# Interface Chemistry of a Nanobody Against a T9SS Type A Sorting Domain

An aspartate with a phenylalanine two positions away on either side marks the centre of this site: a negative charge in a strongly aromatic stretch of β-strand. The target is a T9SS type A sorting domain-containing protein from Nitrosopumilales, and the binder is a nanobody of 121 residues. Structures and outcomes alike were computed, not measured, so every statement about binding here is a prediction.

Target sequence: MRSRSAVIEAQFDNDKLILSGAVYKTLSFSEDLFIDIFDQRGNLVNEVALKDGASGHFSKVISQPFSPGVYVAQLEYHDLIVTDFFSVN

Starting nanobody: QVQLQESGGGLVQAGGSLRLSCAASGTISVPIISGWYRQAPGKEREFVAAISWRGRTNYADSVKGRFTISRDNAKNTVYLQMNSLKPEDTAVYYCAVLAPDFVGRGEKEYWGQGTQVTVSS

Computed backbone of the complex, before any changes:
Amino acid sequence: MRSRSAVIEAQFDNDKLILSGAVYKTLSFSEDLFIDIFDQRGNLVNEVALKDGASGHFSKVISQPFSPGVYVAQLEYHDLIVTDFFSVN
Amino acid sequence: QVQLQESGGGLVQAGGSLRLSCAASGTISVPIISGWYRQAPGKEREFVAAISWRGRTNYADSVKGRFTISRDNAKNTVYLQMNSLKPEDTAVYYCAVLAPDFVGRGEKEYWGQGTQVTVSS
């Protein structure tokens, strides 16, 4: 069930977090797609809403400071939940 | 290590109410989804209710309108409010959490030991 209707990739490079992926489900006009970034202690360190019914591919760059560590980016839309991990050195 | 502990089960008459709690201890980082399942003797475990990290809820048809799942992030606790209970709701109720595994970079399922709910006629 997971990953067939959506995918996310998180890549940290040059002090920027690049979030990319795709949602293969038709999105509602009025509903946002959310990507939440958690540190390994479970703290929410950022939340990104992707408007415009991001059906298909998306790419978002986040230029915020991150402490060193391992993080997870979690995409949630309706009953779709997919994740990807990234590291900050 | 995450440990889940259910509480709030017991014996109640039909039409009554119970509130189940599921407290998580240990180093759970963030629940992707938390939920309740139940198993009556001789039957397969069945889904009851789930709540996502962002608060989206889903319910089995047999409990819609009677049961409410909620979560208190500060207490790391998930609740199931069960109203208008029927004898058919008699079962062991299990709490379950799906969470990121930062060591293995995957997902890990956690289950509690279960709490008995008995609804008498």

Numbering is sequential along each chain as shown, not an antibody scheme. The aspartate is Asp36, between Phe34 and Phe38. In the starting model, binder Arg54 (CDR2) formed salt bridges with target Asp36 and Glu47 and lay against Phe34 and Glu76. Its neighbour Trp53 covered Asp36, Phe38 and Leu44, and Ser52 hydrogen-bonded to Glu76. From CDR3, Phe102 filled a pocket lined by Asp39, Gln40, Val70, Tyr71, Val72 and Phe85, Pro100 sat on Val72 and Phe85, and Arg105 reached Ser87. CDR1 contributed Val30 and Ile32. Each design below is compared with the baseline, meaning the best design up to that point.

## 1. R54F, F102S, R105N and G106D

Bearing the R54F, F102S, R105N and G106D substitutions, the binder was predicted to bind the target far less strongly, and the starting design remained the baseline. The model gave no reliable placement for the variant, so its new contacts cannot be described. At stake were the salt bridges of Arg54 to Asp36 and Glu47, the Phe102 pocket contacts, and the hydrogen bond from Arg105 to Ser87; Gly106 had only grazed Phe85. A likely reason is that phenylalanine cannot replace arginine's charge and serine cannot replace an aromatic ring, though the four effects cannot be separated.

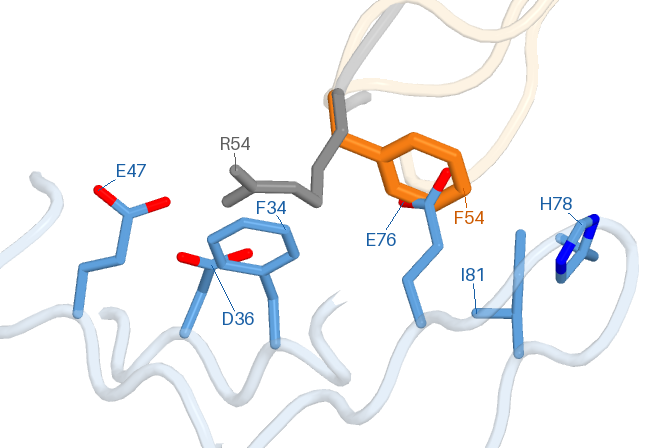
Close-up of R54F laid onto the earlier design's pose, with the old side chain in gray, the new one in orange and target residues, including Phe34, Asp36, Glu47 and Glu76, in blue. In every panel, a dashed line is a polar contact in that particular model; only those that persist from model to model count as bonds in the text.

## 2. R56Y

When R56Y was introduced, the modelled complex with the target was tighter, and this design became the baseline. Position 56 lies in CDR2, at the edge of the site. Arg56 had rested on target His78; Tyr56 kept that contact and added Asp79. As the only substitution, it accounts for the predicted gain. The tyrosine ring probably offered a better surface to the histidine.

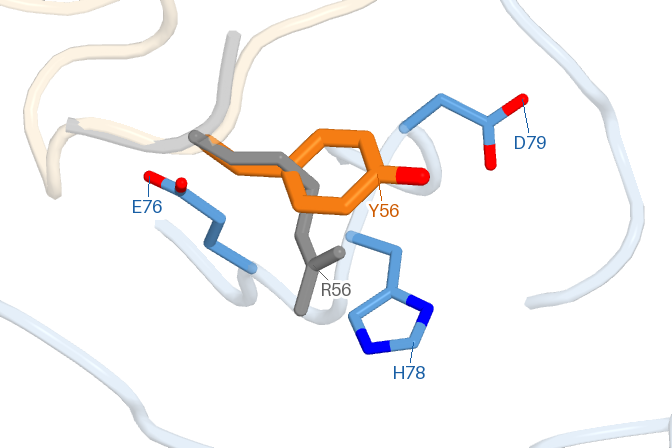
Close-up of R56Y beside target residues Glu76, His78 and Asp79.

## 3. R54P, Y56D, D101S and R105S

With R54P, Y56D, D101S and R105S introduced into the binder, binding to the target was predicted to weaken greatly, and the baseline was kept. Again no dependable pose emerged. In the baseline, Arg54 held Asp36 and Glu47 through its side chain and Glu76 through a backbone hydrogen bond, Tyr56 touched His78 and Asp79, and Arg105 bonded to Ser87. Asp101 made only slight contact with Phe85. Loss of positive charge facing an acidic patch is a plausible cause, and Asp56 would add a negative charge near Asp79.

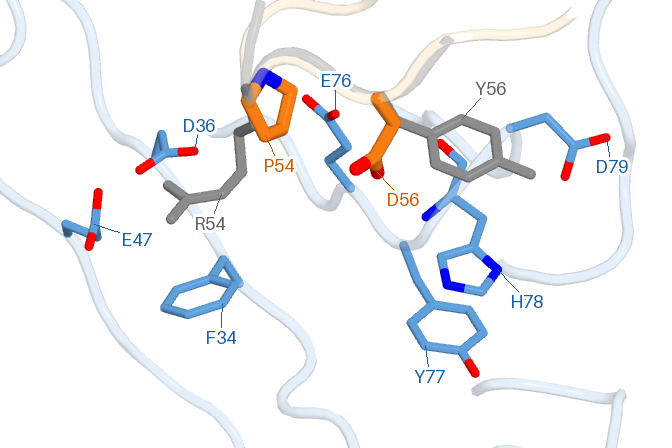
Close-up of R54P and Y56D laid onto the earlier design's pose, with target residues including Asp36, Glu47, Glu76, His78 and Asp79.

## 4. W53Y, Y56R, L98G and P100H

Bearing W53Y, Y56R, L98G and P100H, the binder was predicted to bind the target far less strongly; the baseline did not change. Trp53 had covered Phe38, Tyr56 had touched His78 and Asp79, and Pro100 had sat against Val72 and Phe85. Leu98 made only marginal contact with Arg2. The variant's own contacts could not be modelled with confidence. Tyrosine is smaller than tryptophan, and histidine is more polar than proline, so both hydrophobic contacts may have suffered. The share of each substitution is unknown.

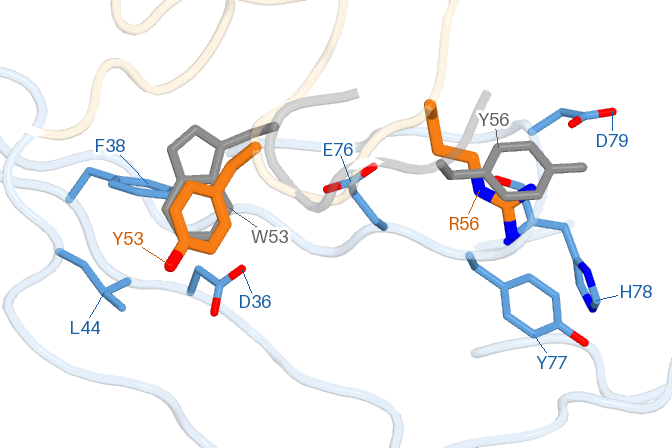
Close-up of W53Y and Y56R, with target residues including Asp36, Phe38, Leu44, His78 and Asp79.

## 5. I32V, S52R, R54D and L98A

When I32V, S52R, R54D and L98A were introduced, the complex with the target was predicted to be far weaker, and the baseline stood. Ile32 had touched Ile81, Ser52 had hydrogen-bonded to Glu76, and Arg54 had paired with Asp36 and Glu47. Leu98 only brushed Arg2. The model did not settle on a position for the variant. R54D reverses the charge facing two acidic target residues, so repulsion is a reasonable inference, but the other three changes were not tested apart from it.

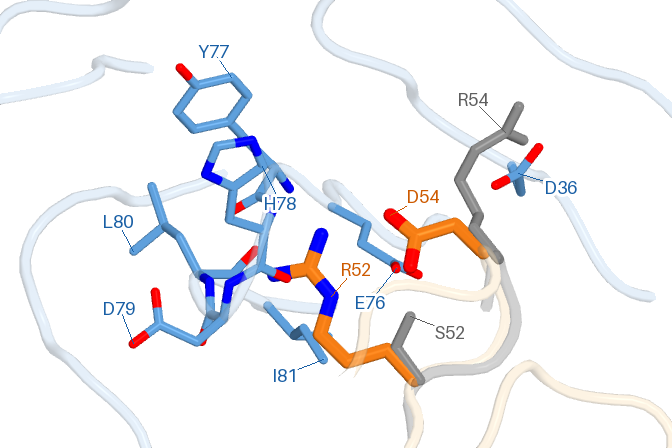
Close-up of R54D and S52R laid onto the earlier design's pose, with target residues including Asp36, Glu76, His78, Asp79 and Ile81.

## 6. I33V, Y56E, F102W and G106P

With I33V, Y56E, F102W and G106P introduced, binding to the target was predicted to weaken greatly, and the baseline was retained. Phe102 was the main contact at stake, touching six target residues from Asp39 to Phe85. Tyr56 touched His78 and Asp79, Gly106 had little contact with Phe85, and Ile33 had no lasting contact at all. The new arrangement could not be resolved. Tryptophan is aromatic but larger than phenylalanine and may not have fitted the pocket; Glu56 also put a negative charge near Asp79.

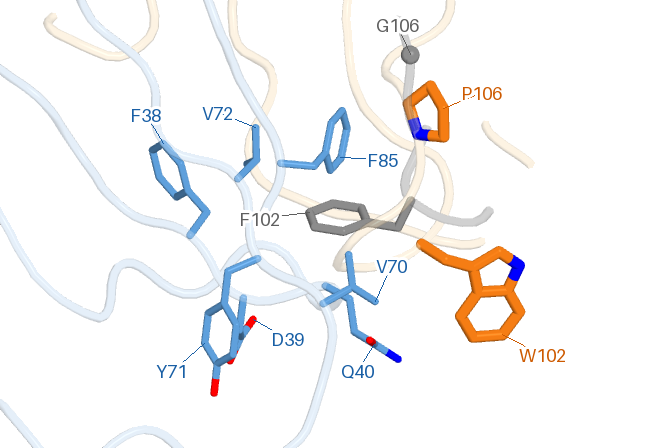
Close-up of F102W and G106P laid onto the earlier design's pose, with target residues including Asp39, Gln40, Val70, Tyr71, Val72 and Phe85.

## 7. W53L and R54S

Bearing the W53L and R54S substitutions, the binder was predicted to bind the target far less strongly, leaving the baseline in place. The two neighbours sit at the centre of the CDR2 contact, Trp53 on Phe38 and Arg54 on Phe34, Glu76, Asp36 and Glu47. No trustworthy pose was obtained for the pair. Leucine lacks an aromatic ring and serine lacks a charge, so both kinds of contact were probably diminished. Which loss mattered more cannot be told.

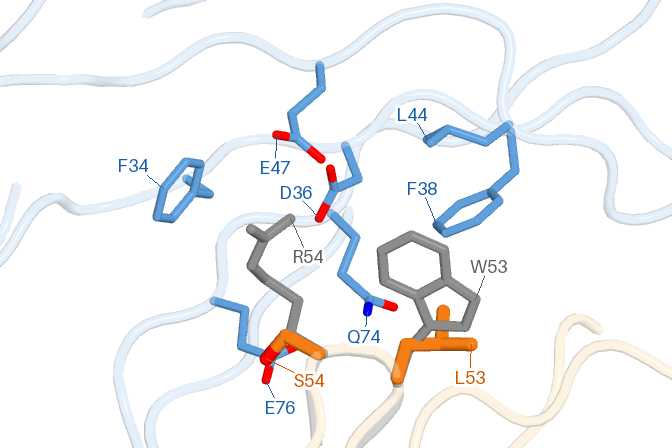
Close-up of W53L and R54S laid onto the earlier design's pose, with target residues including Phe34, Asp36, Phe38, Leu44 and Glu47.

## 8. I32L, I33T, S52R and Y56I

When I32L, I33T, S52R and Y56I were introduced, the modelled complex with the target was weaker, and the baseline was kept. Here the new contacts were resolved. Leu32 touched Gln74 as well as Ile81, and Thr33 made faint contact with Ile81. Arg52 gave up the hydrogen bond that Ser52 had made to Glu76 and leaned on Asp79 and Ile81 instead, while Ile56 kept His78 but lost Asp79. The lost polar contact at Glu76 may have outweighed the gains in CDR1.

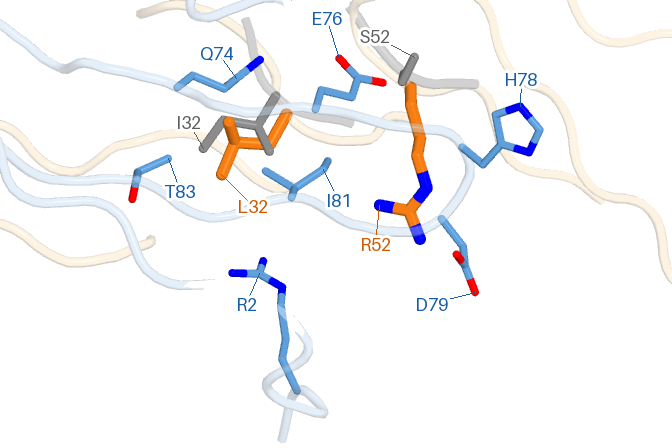
Close-up of S52R and I32L, with target residues including Gln74, Glu76, Asp79 and Ile81.

## 9. S52T, W53Y, Y56R and P100Y

With S52T, W53Y, Y56R and P100Y introduced into the binder, binding to the target was predicted to weaken greatly, and the baseline was unchanged. The substitutions touched the Ser52 bond to Glu76, the Trp53 contact with Phe38, the Tyr56 contacts with His78 and Asp79, and the Pro100 contacts with Val72 and Phe85. The variant's placement remained uncertain. Tyrosine is smaller than tryptophan at position 53 and bulkier than proline at 100, so the fit may have suffered at both, though neither was isolated.

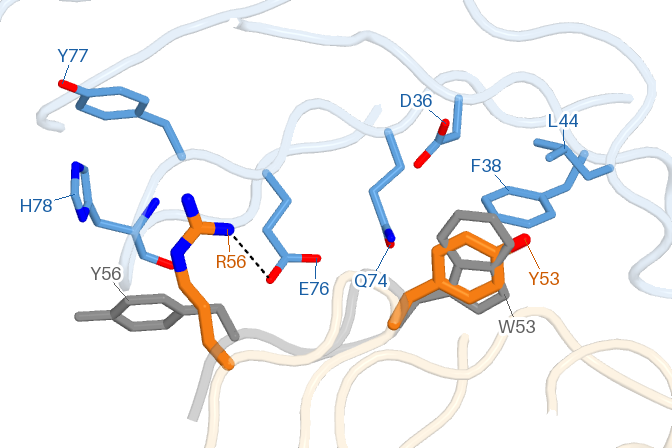
Close-up of W53Y and Y56R, with target residues including Asp36, Phe38, Leu44, Glu76 and His78.

## 10. S29R, I32L, I33L and G106S

Bearing S29R, I32L, I33L and G106S, the binder was predicted to bind the target more strongly, and this design became the baseline. Ser29 had merely grazed Gly42; Arg29 hydrogen-bonded to the backbone of target Gln40 and lay along Arg41. Leu32 moved from Ile81 to Gln74, and Leu33, where isoleucine had made no lasting contact, covered Ile81. Ser106 touched Phe85 as lightly as glycine had. The salt bridge from binder Glu107 to target Arg2 disappeared. The broader CDR1 contact probably made up for that loss, but the gain belongs to the group.

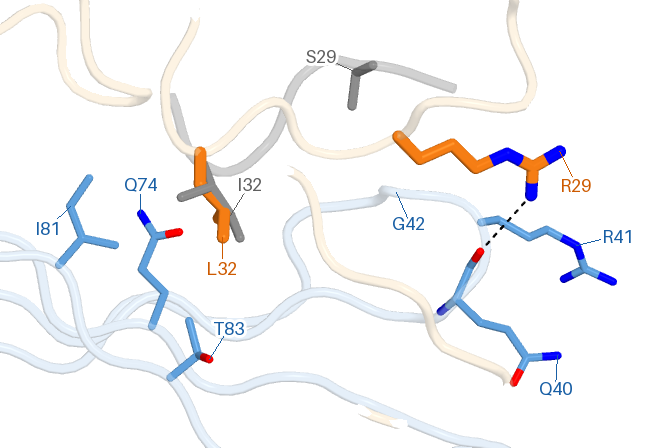
Close-up of I32L and S29R, with target residues including Gln40, Arg41, Gly42, Gln74 and Ile81.

## 11. Y56R and E107L

When Y56R and E107L were introduced, the complex with the target was predicted to be tighter, and this design became the baseline. Position 56 thus returned to its original arginine, in a changed context. Arg56 hydrogen-bonded to the backbone of His78 and kept contact with that residue, though the Asp79 contact was lost. Leu107 exchanged the hydrogen bond of Glu107 to Thr83 for a nonpolar contact with the same residue, and Leu32 regained Ile81. The polar contact at His78 may have helped, but the two substitutions were not separated.

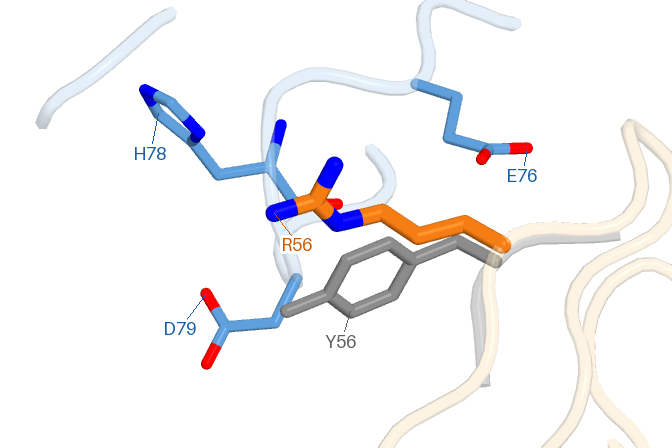
Close-up of Y56R beside target residues Glu76, His78 and Asp79.

## 12. R56N

With R56N introduced, binding to the target was predicted to weaken, and the baseline was kept. Asn56 lost the hydrogen bond to the backbone of His78 and made only light contact with Glu76 and His78. Trp53, itself unchanged, also lost its contact with Asp36. Asparagine is shorter than arginine and uncharged, which probably explains the thinner contact. As a single substitution, this design isolates the preference for arginine over asparagine in this context.

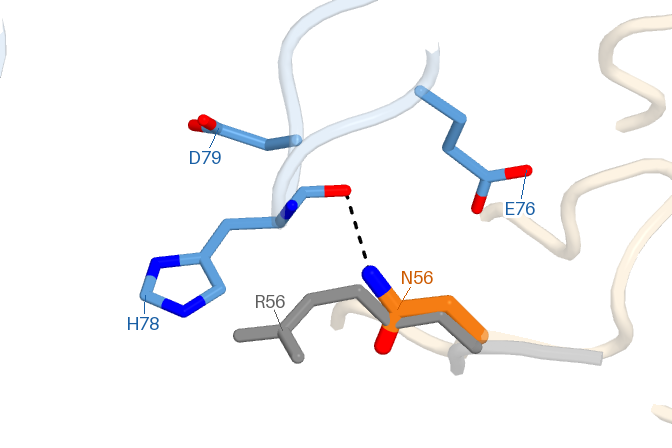
Close-up of R56N beside target residues Glu76, His78 and Asp79.

## 13. V30L and L33D

Bearing V30L and L33D, the binder was predicted to bind the target less strongly, and the baseline remained. Leu30 kept the contacts of Val30 with Phe38 and Gly42. Asp33 still lay against Ile81, where Leu33 had been, while Leu32 gained Phe38 but gave up Ile81. A charged aspartate is a poor partner for a nonpolar isoleucine, which makes L33D the likelier cause, but the pair was not split.

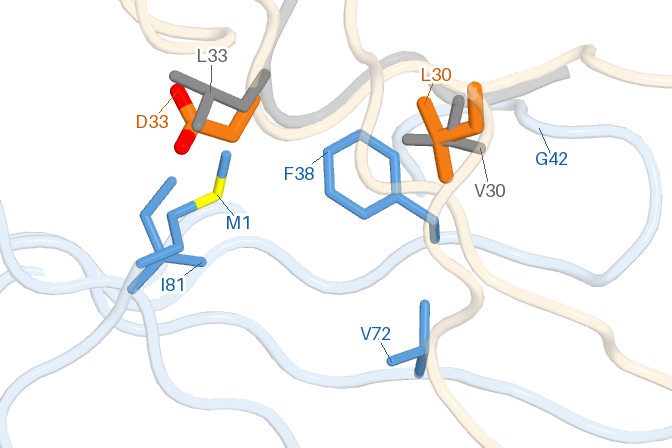
Close-up of V30L and L33D, with target residues including Phe38, Gly42 and Ile81.

## 14. W53V and R54H

When W53V and R54H were introduced, the complex with the target was predicted to be far weaker, and the baseline did not move. Trp53 had covered Asp36, Phe38 and Leu44. Arg54 had paired with Asp36 and Glu47, touched Phe34, and bonded to Glu76 through its backbone. The model could not place the variant convincingly. Valine is much smaller than tryptophan, and histidine is a shorter side chain with a less dependable positive charge, so both positions probably lost contact.

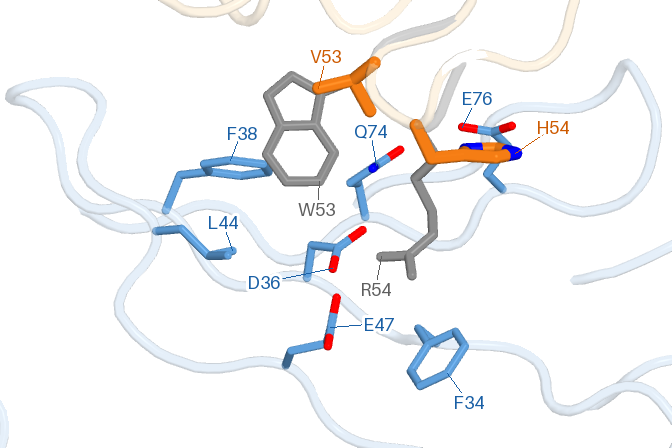
Close-up of W53V and R54H laid onto the earlier design's pose, with target residues including Phe34, Asp36, Phe38, Leu44 and Glu47.

## 15. L32V, S52T, W53Y and R105L

With L32V, S52T, W53Y and R105L introduced, binding to the target was predicted to weaken greatly, and the baseline was retained. Much of the interface nevertheless persisted: Val32 still touched Gln74 and Ile81, and Thr52 kept the hydrogen bond to Glu76. The visible losses were at Tyr53, which held Phe38 but not Asp36 or Leu44, and at Leu105, which stayed on Phe85 without the bond to Ser87. The smaller aromatic and the missing polar group are the likely causes, in unknown proportion.

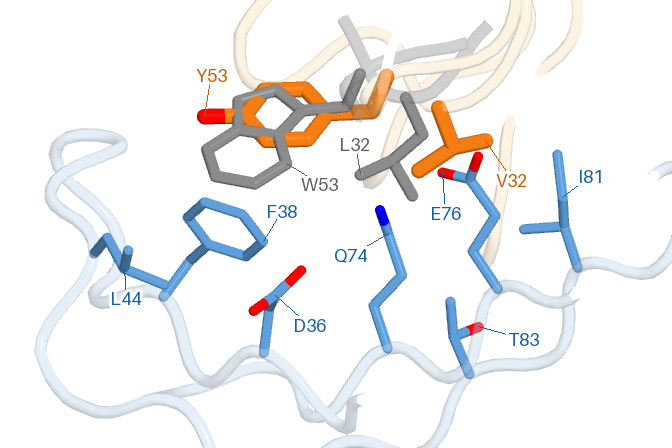
Close-up of W53Y and L32V, with target residues including Asp36, Phe38, Leu44, Gln74 and Ile81.

## 16. R29Q, V30L, R54N and S106W

Bearing R29Q, V30L, R54N and S106W, the binder was predicted to bind the target far less strongly, and the baseline stood. Arg29 had bonded to the backbone of Gln40 and lain on Arg41, Val30 had touched Phe38 and Gly42, and Arg54 had held its acidic partners. Ser106 had only light contact with Phe85. The variant's contacts could not be established. Neutral asparagine cannot form the salt bridges to Asp36 and Glu47, a probable contributor among four changes.

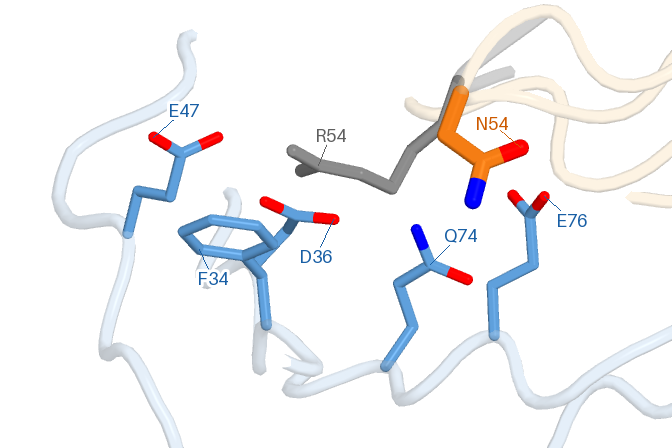
Close-up of R54N laid onto the earlier design's pose, with target residues including Phe34, Asp36, Glu47 and Glu76.

## 17. S52Y, F102A, R105H and S106G

When S52Y, F102A, R105H and S106G were introduced, the complex with the target was predicted to be far weaker, and the baseline was kept. Ser52 had bonded to Glu76, Phe102 had filled its six-residue pocket, Arg105 had joined Phe85 and Ser87, and Ser106 had brushed Phe85. The pose was too uncertain to read. Alanine removes the whole aromatic ring of Phe102, so an emptied pocket is a plausible part of the loss.

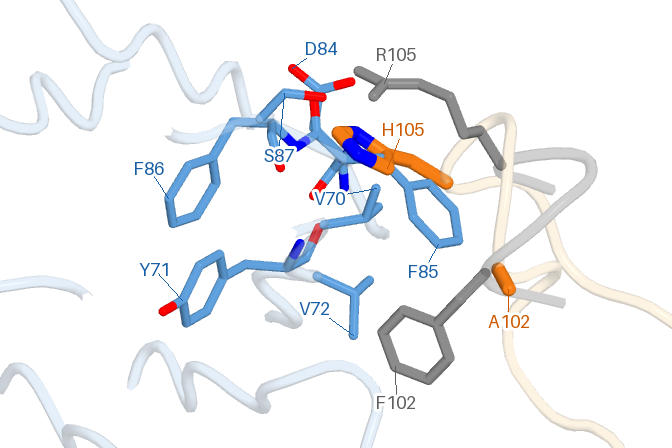
Close-up of F102A and R105H laid onto the earlier design's pose, with target residues including Val70, Tyr71, Val72, Phe85 and Ser87.

## 18. L32Y, R54K, R105M and L107I

With L32Y, R54K, R105M and L107I introduced, binding to the target was predicted to weaken greatly, and the baseline was unchanged. Lys54 preserved the salt bridges to Asp36 and Glu47 but lost contact with Phe34 and Glu76, including the backbone hydrogen bond. Tyr32 lost Gln74 and Ile81, Met105 gained Val70 but lost the bond to Ser87, and Trp53 let go of Asp36 and Leu44. Ile107 still touched Thr83. Charge at position 54 was evidently not sufficient in this combination, perhaps because lysine offers less contact surface than arginine.

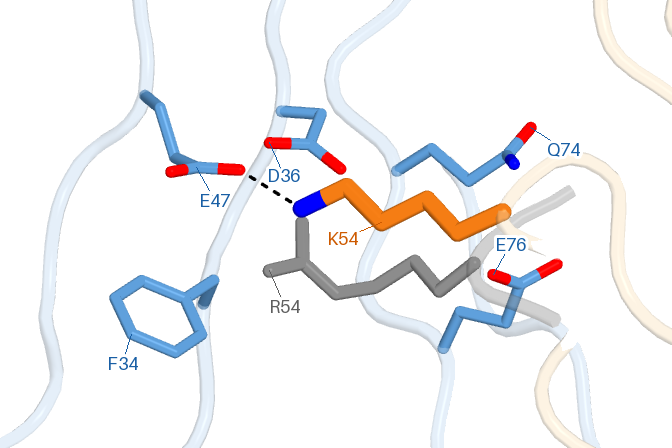
Close-up of R54K, with target residues including Phe34, Asp36, Glu47 and Glu76.

## 19. N58K and P100I

Bearing N58K and P100I, the binder was predicted to bind the target less strongly, and the baseline was kept. Lys58 formed a new salt bridge with Asp79, which Asn58 had hardly met, and Arg56 gained one with Glu76. Ile100 kept Val72 and Phe85. Against this, Arg54 lost its backbone bond to Glu76, Phe102 lost Phe85, and Leu107 lost Thr83. These scattered losses may have outweighed the added charge pairs, but the contacts do not settle which substitution was responsible.

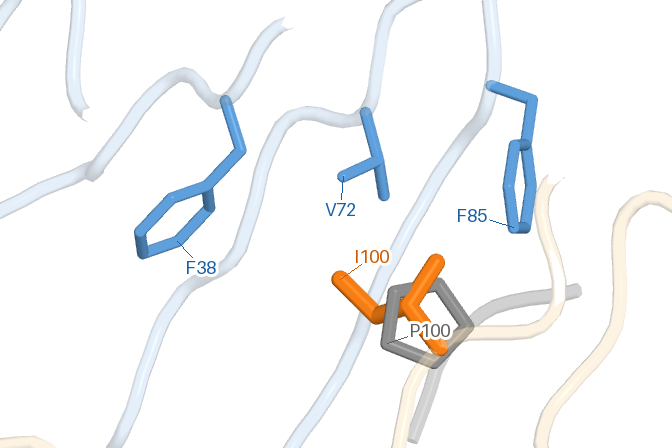
Close-up of P100I beside target residues Phe38, Val72 and Phe85.

## The best design and what the target wants

The overall best was the design that introduced Y56R and E107L. It was predicted to bind far more strongly than the start, from which it differs by S29R, I32L, I33L, G106S and E107L.

Final nanobody: QVQLQESGGGLVQAGGSLRLSCAASGTIRVPLLSGWYRQAPGKEREFVAAISWRGRTNYADSVKGRFTISRDNAKNTVYLQMNSLKPEDTAVYYCAVLAPDFVGRSLKEYWGQGTQVTVSS

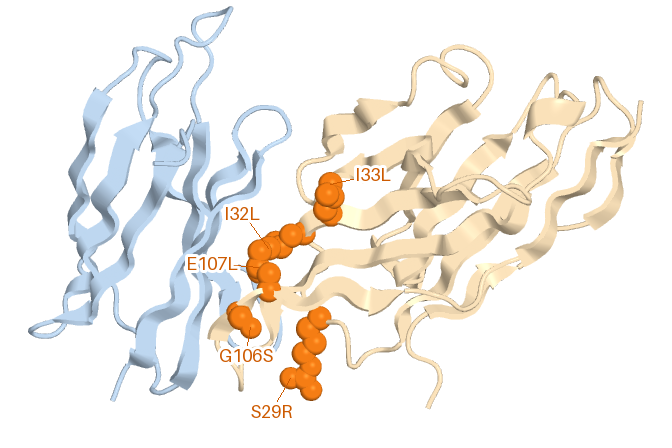
The whole final complex, with the target in pale blue, the binder in pale orange and the side chains that differ from the start as orange spheres.

The predictions favor a binder that meets the acidic and aromatic centre of this target with a matched pair in CDR2. Position 54 calls for arginine: every replacement tried, including lysine with its salt bridges intact, came in a design that fell far behind. Position 53 calls for tryptophan over Phe38, since tyrosine, leucine and valine all appeared in much weaker designs. Both lessons come from combined substitutions, so the size of each effect is unknown.

At position 52, a small serine bonded to Glu76 is the safest choice. Arginine lost that bond, and threonine kept it in one design that still failed for reasons not isolated.

In CDR3, position 102 favors phenylalanine; serine, alanine and the larger tryptophan all accompanied large predicted losses. Arginine at 105 joins Phe85 to Ser87, and none of its replacements appeared in an improved design. Proline at 100 suits Val72 and Phe85, although isoleucine made the same contacts. Leucine at 107 can rest on Thr83.

In CDR1, the favored pattern is arginine at 29 for the Gln40 backbone, with leucines at 32 and 33 near Gln74 and Ile81. These arrived as a group and share the credit. Aspartate at 33 is best avoided.

Position 56 depends on its surroundings. Tyrosine beat arginine in the starting design, arginine returned in a later improvement alongside E107L, and asparagine was then weaker than arginine. Acidic residues there, close to Asp79, appeared only in much weaker designs. More broadly, the predictions advise against removing positive charge opposite Asp36 and Glu47, shrinking the aromatic contacts, or trusting a new salt bridge at the rim to repay contacts lost at the centre.